The target is VapC, a bacterial ribonuclease. Its site is a mostly helical surface where aromatic side chains sit among charged ones.

Target sequence: MTVVDTNVLIDIFSDDPTWARWSTEQVIAAGNAGPVVTTPINYAELSARFDKRSDLTAWLDRLEVKLEETPPDALFRAGKAFAAYRESGGPRTSLLADFLIGAHAEVIGHAILTRDTRRFRTYFPAVRLIAPDTP

Starting nanobody: QVQLVESGGGLVQPGGSLRLSCAASGSDSIIRIMGWYRQAPGEQRESVASMGRSGIIIYADSVKGRFTISRDNAKNTVALQMNSLKPEDTAVYYCHALTEGRGRYSMYWGQGTQVTVSS

Predicted structure:
């Protein structure tokens, strides 16, 4: 069971010359192992790139990626993680989005497929991250 | 504005083969992905196969091993070789293209071509 982060999905539909193959292979592999989902926050981020919602929906259906609602326990957990981040001196310019995605995965028990692991590692260390090996 | 023109549909017996073709024209945008969806009467449209400009291919599980997608980037054409056809493959097959302009993505659809697999 896997949450697919926005950057992985963008790699695929942009046919990114560096990452499209890795991201496609990982989404397919995750789908063979169990359900693959995206969160409401990820959907909103993707929406900036599409002219019509029906186009985004058709694309996600092609990858067999489902939109999964974020439960209230995860919403609350995200707020607490963001508060702890601010209390530790984190800048106000950081987006709550990463905390919402991390808390969603933590509360439900999903792995996160992402190329940007640093956003989740500090406040969601128990969440398994699926990421490329980077030099 | 992208225009997509399909060809190659028809009536075929179970176990037979068809080759669908689609040509894209009229685009100043980059055509990132081309592929095929299908829709049977009373059902939702489903993805069949797609191919990126880089050569990355995705097939629906129901067609793997039977269908083969190919693409000519210079001509902006995509083809679908359909072998070992079954009655459940009967549908209208739509060509589609995902285009990019300035970081924005749009999907275009052809008019559809009927494929009927029946004795």
């Amino acid at each position: 069971m896997t949450v697919v982060d926005t950057n992985v999905l963008i790699d695929i539909f942009s046919d990114d010359p560096t990452w499209a193959r890795w991201s496609t292979e990982q989404v397919i592999a995750a789908g063979n192992a169990g359900p693959v989902v995206t969160t409401p926050i990820n959907y909103a981020e993707l929406s900036a790139r599409f002219d019509k919602r029906s186009d985004l929906t058709a694309w996600l259906d092609r990858l067999e990626v489902k939109l999964e609602e974020t439960p209230p326990d995860a919403l609350f957990r995200a707020g607490k993680a963001f508060a702890a981040y601010r209390e530790s001196g984190g800048p106000r310019t950081s987006l709550l989005a990463d905390f919402l995605i991390g808390a969603h995965a933590e509360v439900i028990g999903h792995a996160i497929l992402t190329r940007d692991t640093r956003r989740f590692r500090t406040y969601f260390p128990a969440v398994r991250l699926i990421a490329p090996d980077t030099p | 504005q992208v225009q997509l023109v399909e060809s190659g549909g028809g009536l075929v017996q179970p176990g037979g083969s068809l080759r669908l073709s689609c040509a894209a024209s009229g685009s100043d945008s980059i055509i990132r992905i081309m592929g095929w969806y299908r829709q049977a009467p009373g059902e939702q449209r489903e993805s069949v196969a797609s191919m990126g400009r880089s050569g990355i291919i995705i097939y629906a599980d129901s067609v793997k091993g039977r269908f083969t997608i190919s693409r000519d980037n210079a001509k902006n054409t995509v083809a679908l070789q359909m072998n070992s056809l079954k009655p459940e493959d009967t549908a209208v097959y739509y060509c589609h293209a995902l285009t990019e302009g300035r970081g924005r993505y749009s999907m275009y659809w052809g008019q559809g071509t009927q494929v009927t697999v029946s004795s």

All structures and binding effects here are computed, not observed. Numbering is sequential along each chain, rather than by an antibody scheme.

At the start, the binder's CDR1 touches target F13 and W59, CDR2 reaches D15, A20, R21, T24 and R62, and CDR3 runs from F13 past R49 to W59. Each round changes the parent sequence, the best design so far.

## Round 1

With G52L, Y105F and M107V, this binder is predicted to grip the target worse. In CDR2, L52 now rests against target D15, a poor chemical match for leucine. In CDR3, F105 keeps the ring's packing but loses a backbone hydrogen bond to target D51, while V107 loses target W59 and a bond to D55. New contacts elsewhere apparently fail to compensate. The parent stays.

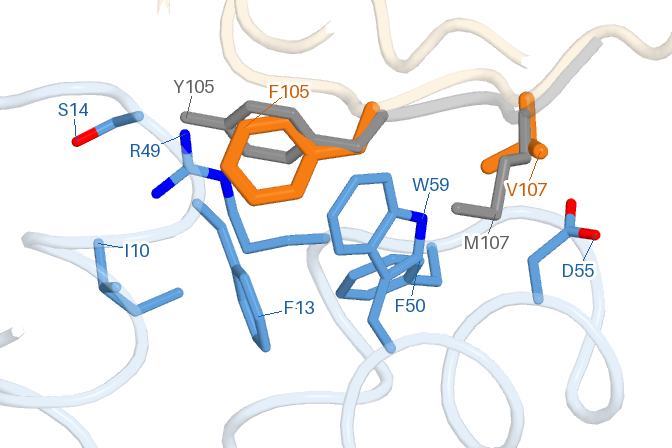
Y105F and M107V near target F13, R49, F50, D55 and W59, with old side chains gray, new ones orange and target residues blue. Dashes in these pictures mark polar contacts in a single prediction; a bond that most other predictions lack is treated as absent in the text.

## Round 2

R53K, L98Y and Y105M are predicted to be strongly unfavorable, and are dropped. No reliable pose emerges. In the parent, L98 and Y105 both lie against target F13, so enlarging one and removing the other's ring may spoil a shared fit.

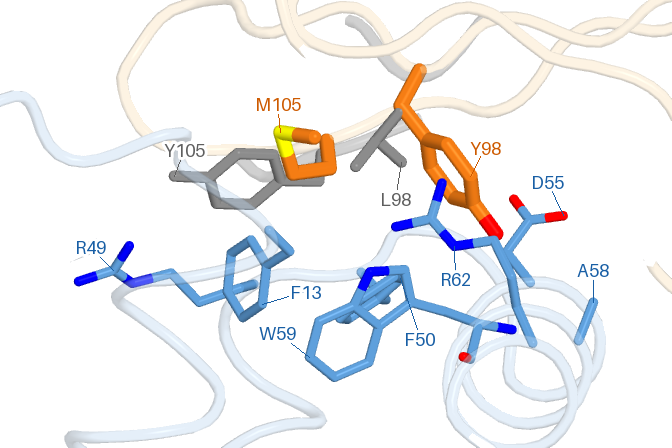
Y105M and L98Y near target F13, R49, F50 and W59.

## Round 3

The computed binding outlook for R32V and Y105D is very negative. The model cannot place this variant with confidence. Binder R32 only grazes the target, whereas aspartate at 105 swaps a ring lying against target F13 and F50 for a charge, the likelier problem. The parent stays.

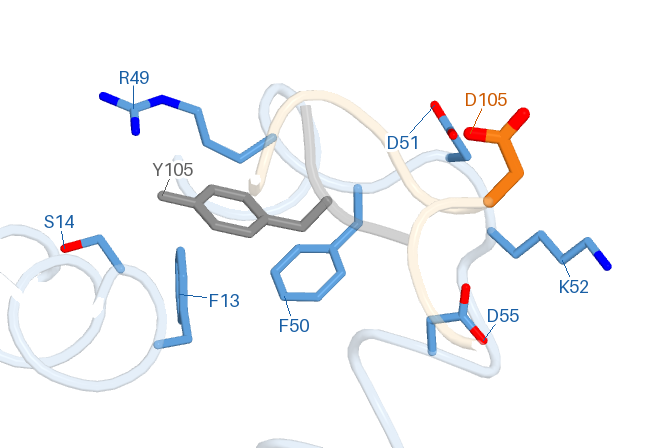
Y105D, overlaid on the parent's pose, near target F13, R49, F50 and D51.

## Round 4

With R53P, Y105G and S106T, the predicted grip is far worse, and the parent stays. The pose is uncertain. Glycine removes the ring's packing, and proline lacks the backbone NH that R53 may use to bond to target D15.

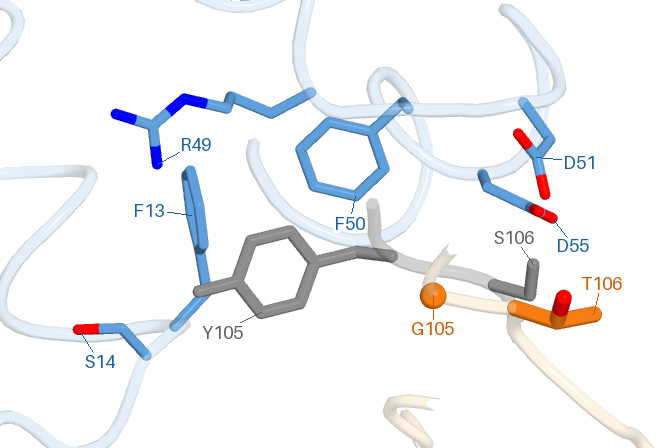
Y105G and S106T, overlaid on the parent's pose, near target F13, F50 and D51.

## Round 5

R32K, S54T and Y105R are computed to be highly unfavorable, and are discarded. No dependable pose is found. Arginine at 105 would put a positive charge beside target R49, and threonine might disturb S54's hydrogen bonds to target D15.

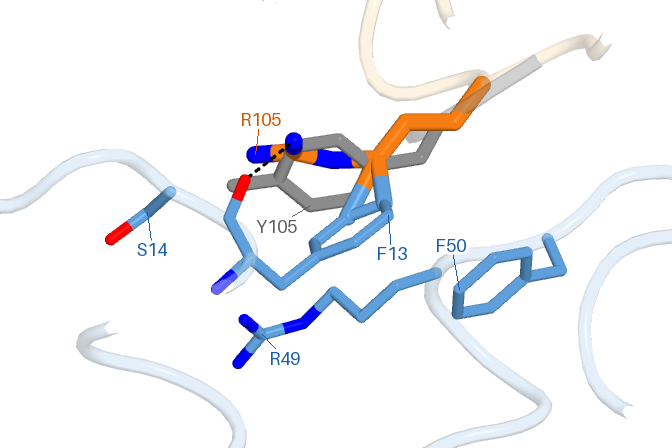
Y105R near target F13, S14, R49 and F50.

## Round 6

For R32Q, I56Y and R104E, the predicted binding outlook is much poorer. The variant has no settled pose. Glutamate replaces R104's salt bridge to target D51 with possible repulsion, and tyrosine may be too bulky for I56's place against target A20, R21 and T24. The parent stays.

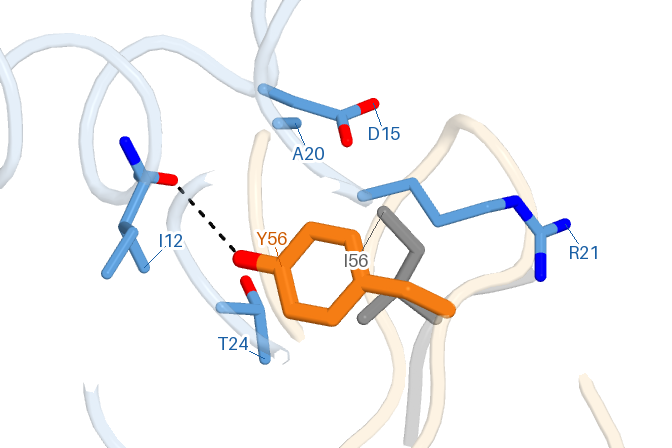
I56Y near target A20, R21 and T24.

## Round 7

With S50P and Y105H, the binder is expected to grip far worse, and neither is kept. Its placement is unresolved. Proline gives up the serine's hydrogen bond to target R62 and may distort the strand, while histidine offers target F13 and F50 a smaller, more polar ring.

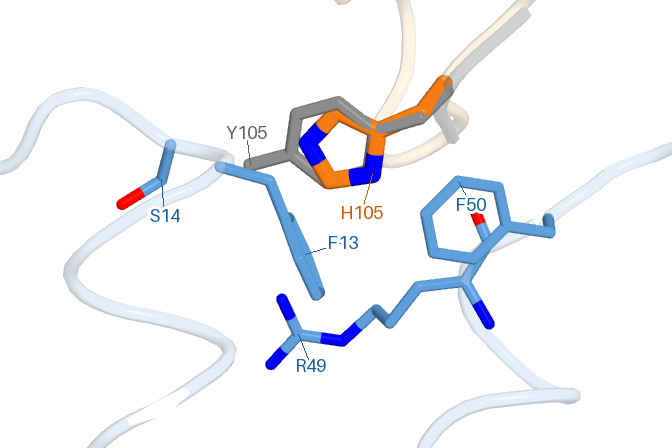
Y105H, overlaid on the parent's pose, near target F13, S14, R49 and F50.

## Round 8

R32E and I56M are predicted to be very unfavorable, so the parent stays. There is no trustworthy pose to inspect. Glutamate at 32 could repel nearby target D15, and flexible methionine may fit the helix around target T24 less snugly than branched isoleucine.

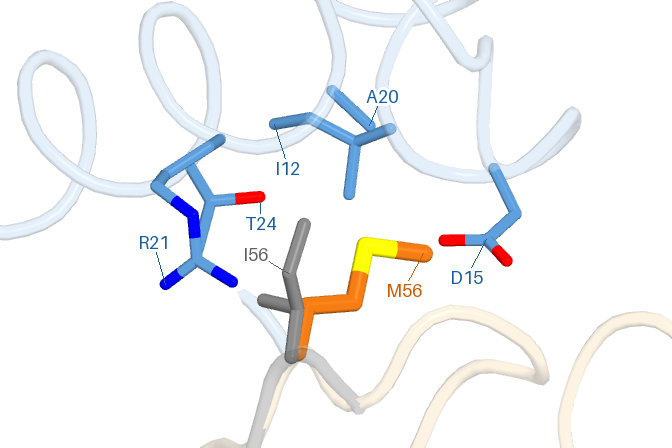
I56M, overlaid on the parent's pose, near target A20, R21 and T24.

## Round 9

The modelled binding outlook for R104I and Y105F is positive, and this variant becomes the parent sequence. I104 trades the salt bridge to target D51 for packing on R49, F50 and D51. F105 keeps the tyrosine's packing and both backbone bonds, so the hydroxyl appears dispensable.

Binder S106 loses its bond to target D51, but H96 meets target W59, and E100 and G103 engage target R49. Those gains also appear in round 1, so the new packing by I104 may be what sets this variant apart.

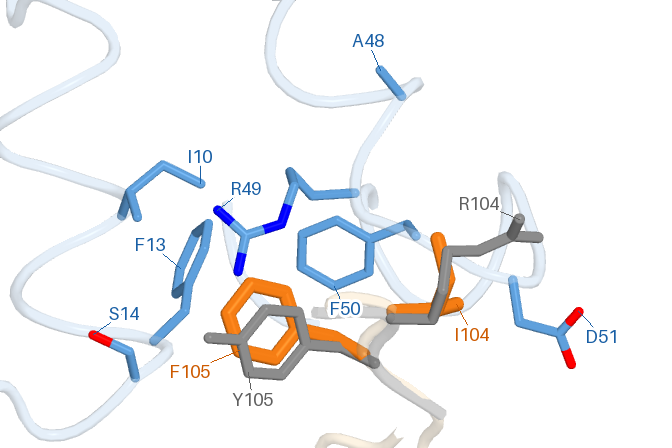
Y105F and R104I near target F13, R49, F50 and D51.

## Round 10

With I58W, L98V and F105G, the modelled grip is far worse, and the new parent stays. No convincing pose remains. Two changes strip hydrophobic bulk from around target F13, while tryptophan may crowd target T24.

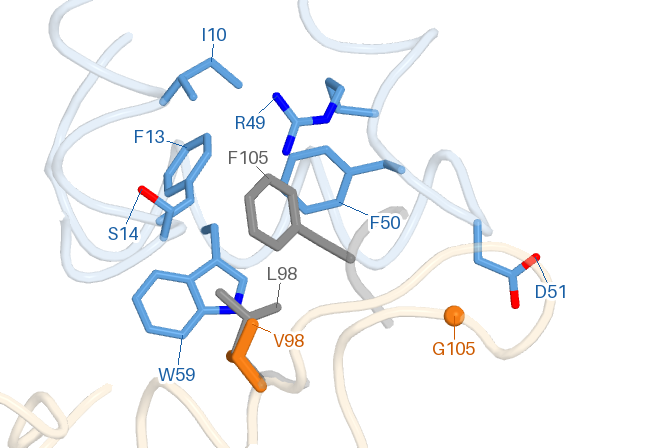
F105G and L98V, overlaid on the parent's pose, near target F13, F50 and W59.

## Round 11

I58L, F105I and M107F are predicted to be strongly unfavorable, and are dropped. L58 shifts from target T24 to R62, I105 misses target S14, and F107 loses the backbone bond to target D55. Binder H96 and I104 also lose packing, suggesting that CDR3 sits less well overall.

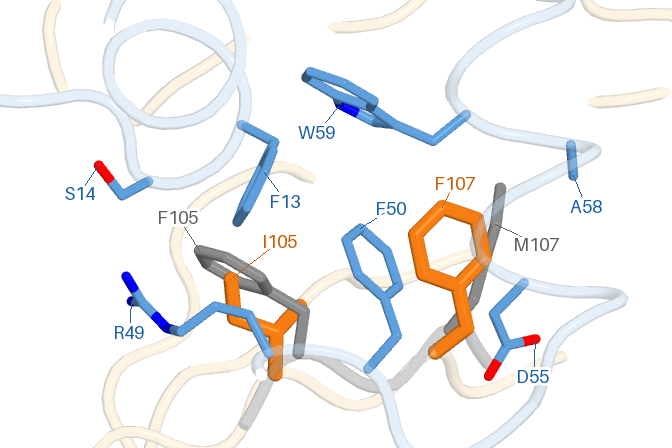
F105I and M107F near target F13, F50, D55 and W59.

## Round 12

For I33L, G103L and F105L, the predicted binding outlook is strongly negative. The backbone bonds from 103 and 105 survive, but L33 and L105 both lose target F13, and I104 loses target F50. Backbone pairing seems insufficient without the packing around it. The parent stays.

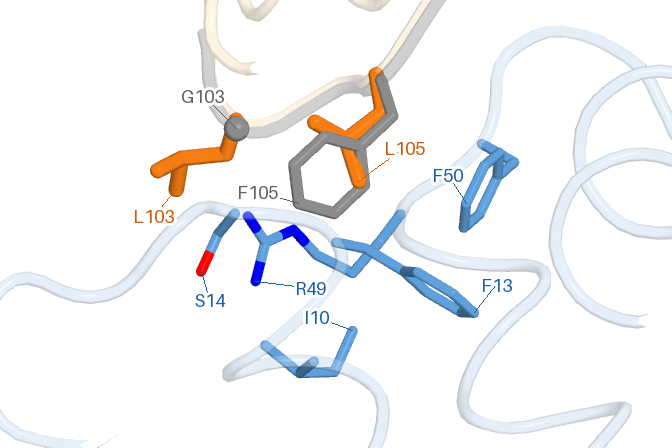
F105L and G103L near target F13, R49 and F50.

## Round 13

With R32N, S50I and I56V, this binder is predicted to grip better, and all three carry forward. I50 exchanges a hydrogen bond to target R62 for packing on W59, a natural partner for a hydrophobic side chain. Binder S47 takes over bonding to target R62, and I58 packs there too.

N32 bonds to the backbone of target F13 instead of S14, and V56 keeps isoleucine's contacts. Their separate contributions are unknown.

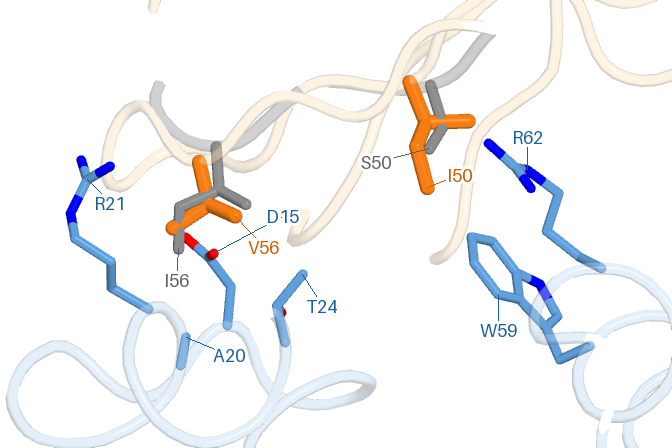
I56V and S50I near target A20, R21, T24, W59 and R62.

## Round 14

E100Y and F105P are computed to be highly unfavorable, and the parent stays. The pose is indeterminate. Tyrosine cannot replace E100's salt bridge to target R49, and proline removes both the aromatic ring and the backbone NH where CDR3 pairs with the target.

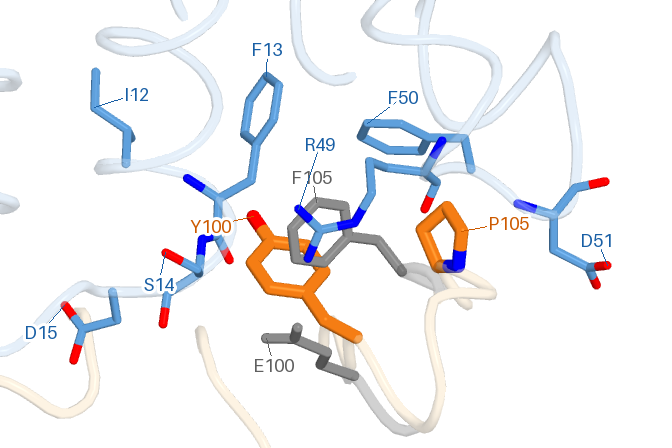
F105P and E100Y, overlaid on the parent's pose, near target F13, R49 and F50.

## Round 15

For N32R, V56I and F105L, the expected binding outlook is very negative. L105 loses target I10 and S14, I56 misses target A20, and H96 leaves target W59. The first two changes restore residues that worked in round 9, which casts suspicion on the leucine. The parent stays.

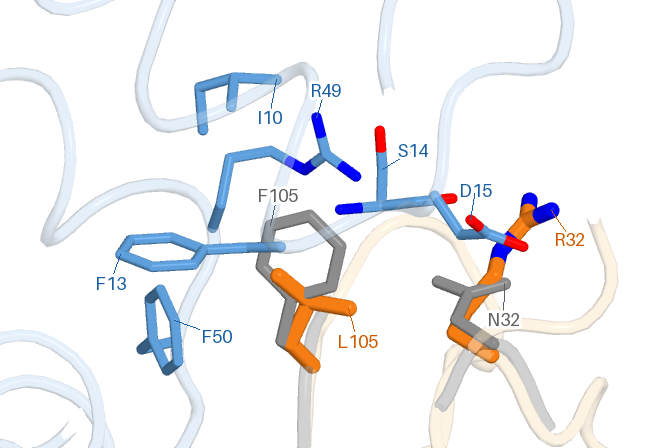
F105L and N32R near target I10, F13, S14 and F50.

## Round 16

With S54N, V56I and F105M, the predicted grip is worse, and none is kept. N54 adds hydrogen bonds around target D15 and R21, I56 keeps valine's contacts, and M105 loses only target I10. The contacts hardly explain the decline, though methionine may fill the space less well than a flat ring.

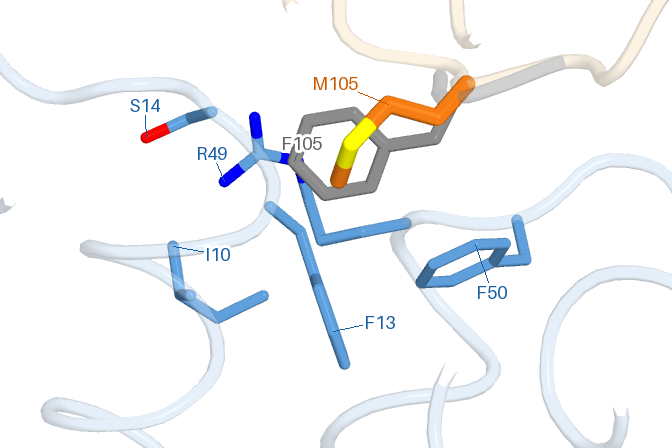
F105M near target I10, F13, S14, R49 and F50.

## Round 17

G101K, G103R and M107V are predicted to be favorable, and all carry forward. K101 makes no lasting contact, and R103 keeps glycine's backbone bond to target R49. V107 gives up target W59 but, unlike in round 1, keeps its bond to D55, while binder H96 gains a hydrogen bond to target W59. Replacing two glycines may also stiffen CDR3, but the contacts leave the cause open.

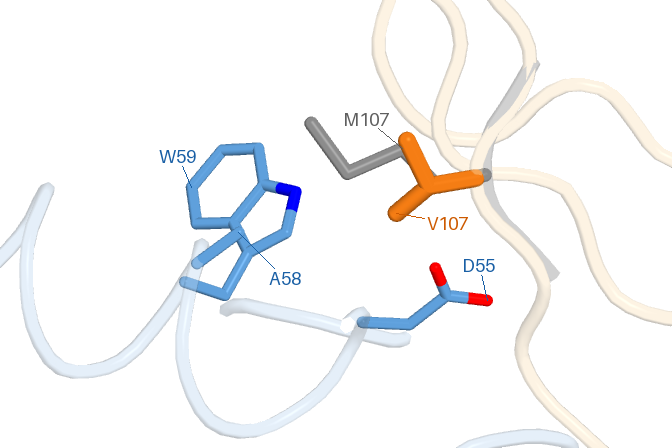
M107V near target D55, A58 and W59.

## What the predictions favor

The round 17 design is the best overall, with a confident pose and far better predicted binding than the start. It carries R32N, S50I, I56V, G101K, G103R, R104I, Y105F and M107V.

Final sequence: QVQLVESGGGLVQPGGSLRLSCAASGSDSIINIMGWYRQAPGEQRESVAIMGRSGVIIYADSVKGRFTISRDNAKNTVALQMNSLKPEDTAVYYCHALTEKRRIFSVYWGQGTQVTVSS

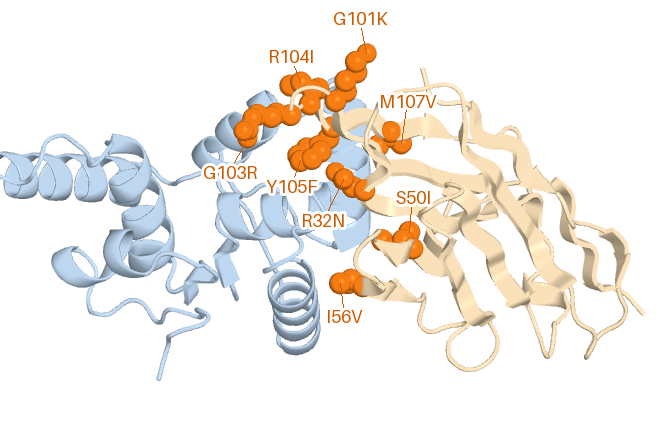
The final complex, with the target pale blue, the binder pale orange and changed side chains as orange spheres.

The predictions favor phenylalanine or tyrosine at binder position 105, against target F13, S14, R49 and F50, with its backbone bonded to R49 and D51. Every other residue tried there is in a poorer design, though always alongside other changes. Beside it, they favor hydrophobic I104, with acidic E100 facing target R49.

Target W59 appears to suit hydrophobic side chains at binder 33, 50 and 98, joined by H96. CDR2 does best with compact, branched residues at 56 and 58 along the helix bearing target T24, and with R53 and S54 hydrogen bonding to target D15.

The models argue against losing packing on target F13, placing large rings at binder 56 or 58, and putting charge, glycine or proline at 105. Extra hydrogen bonds alone do not ensure better predicted binding.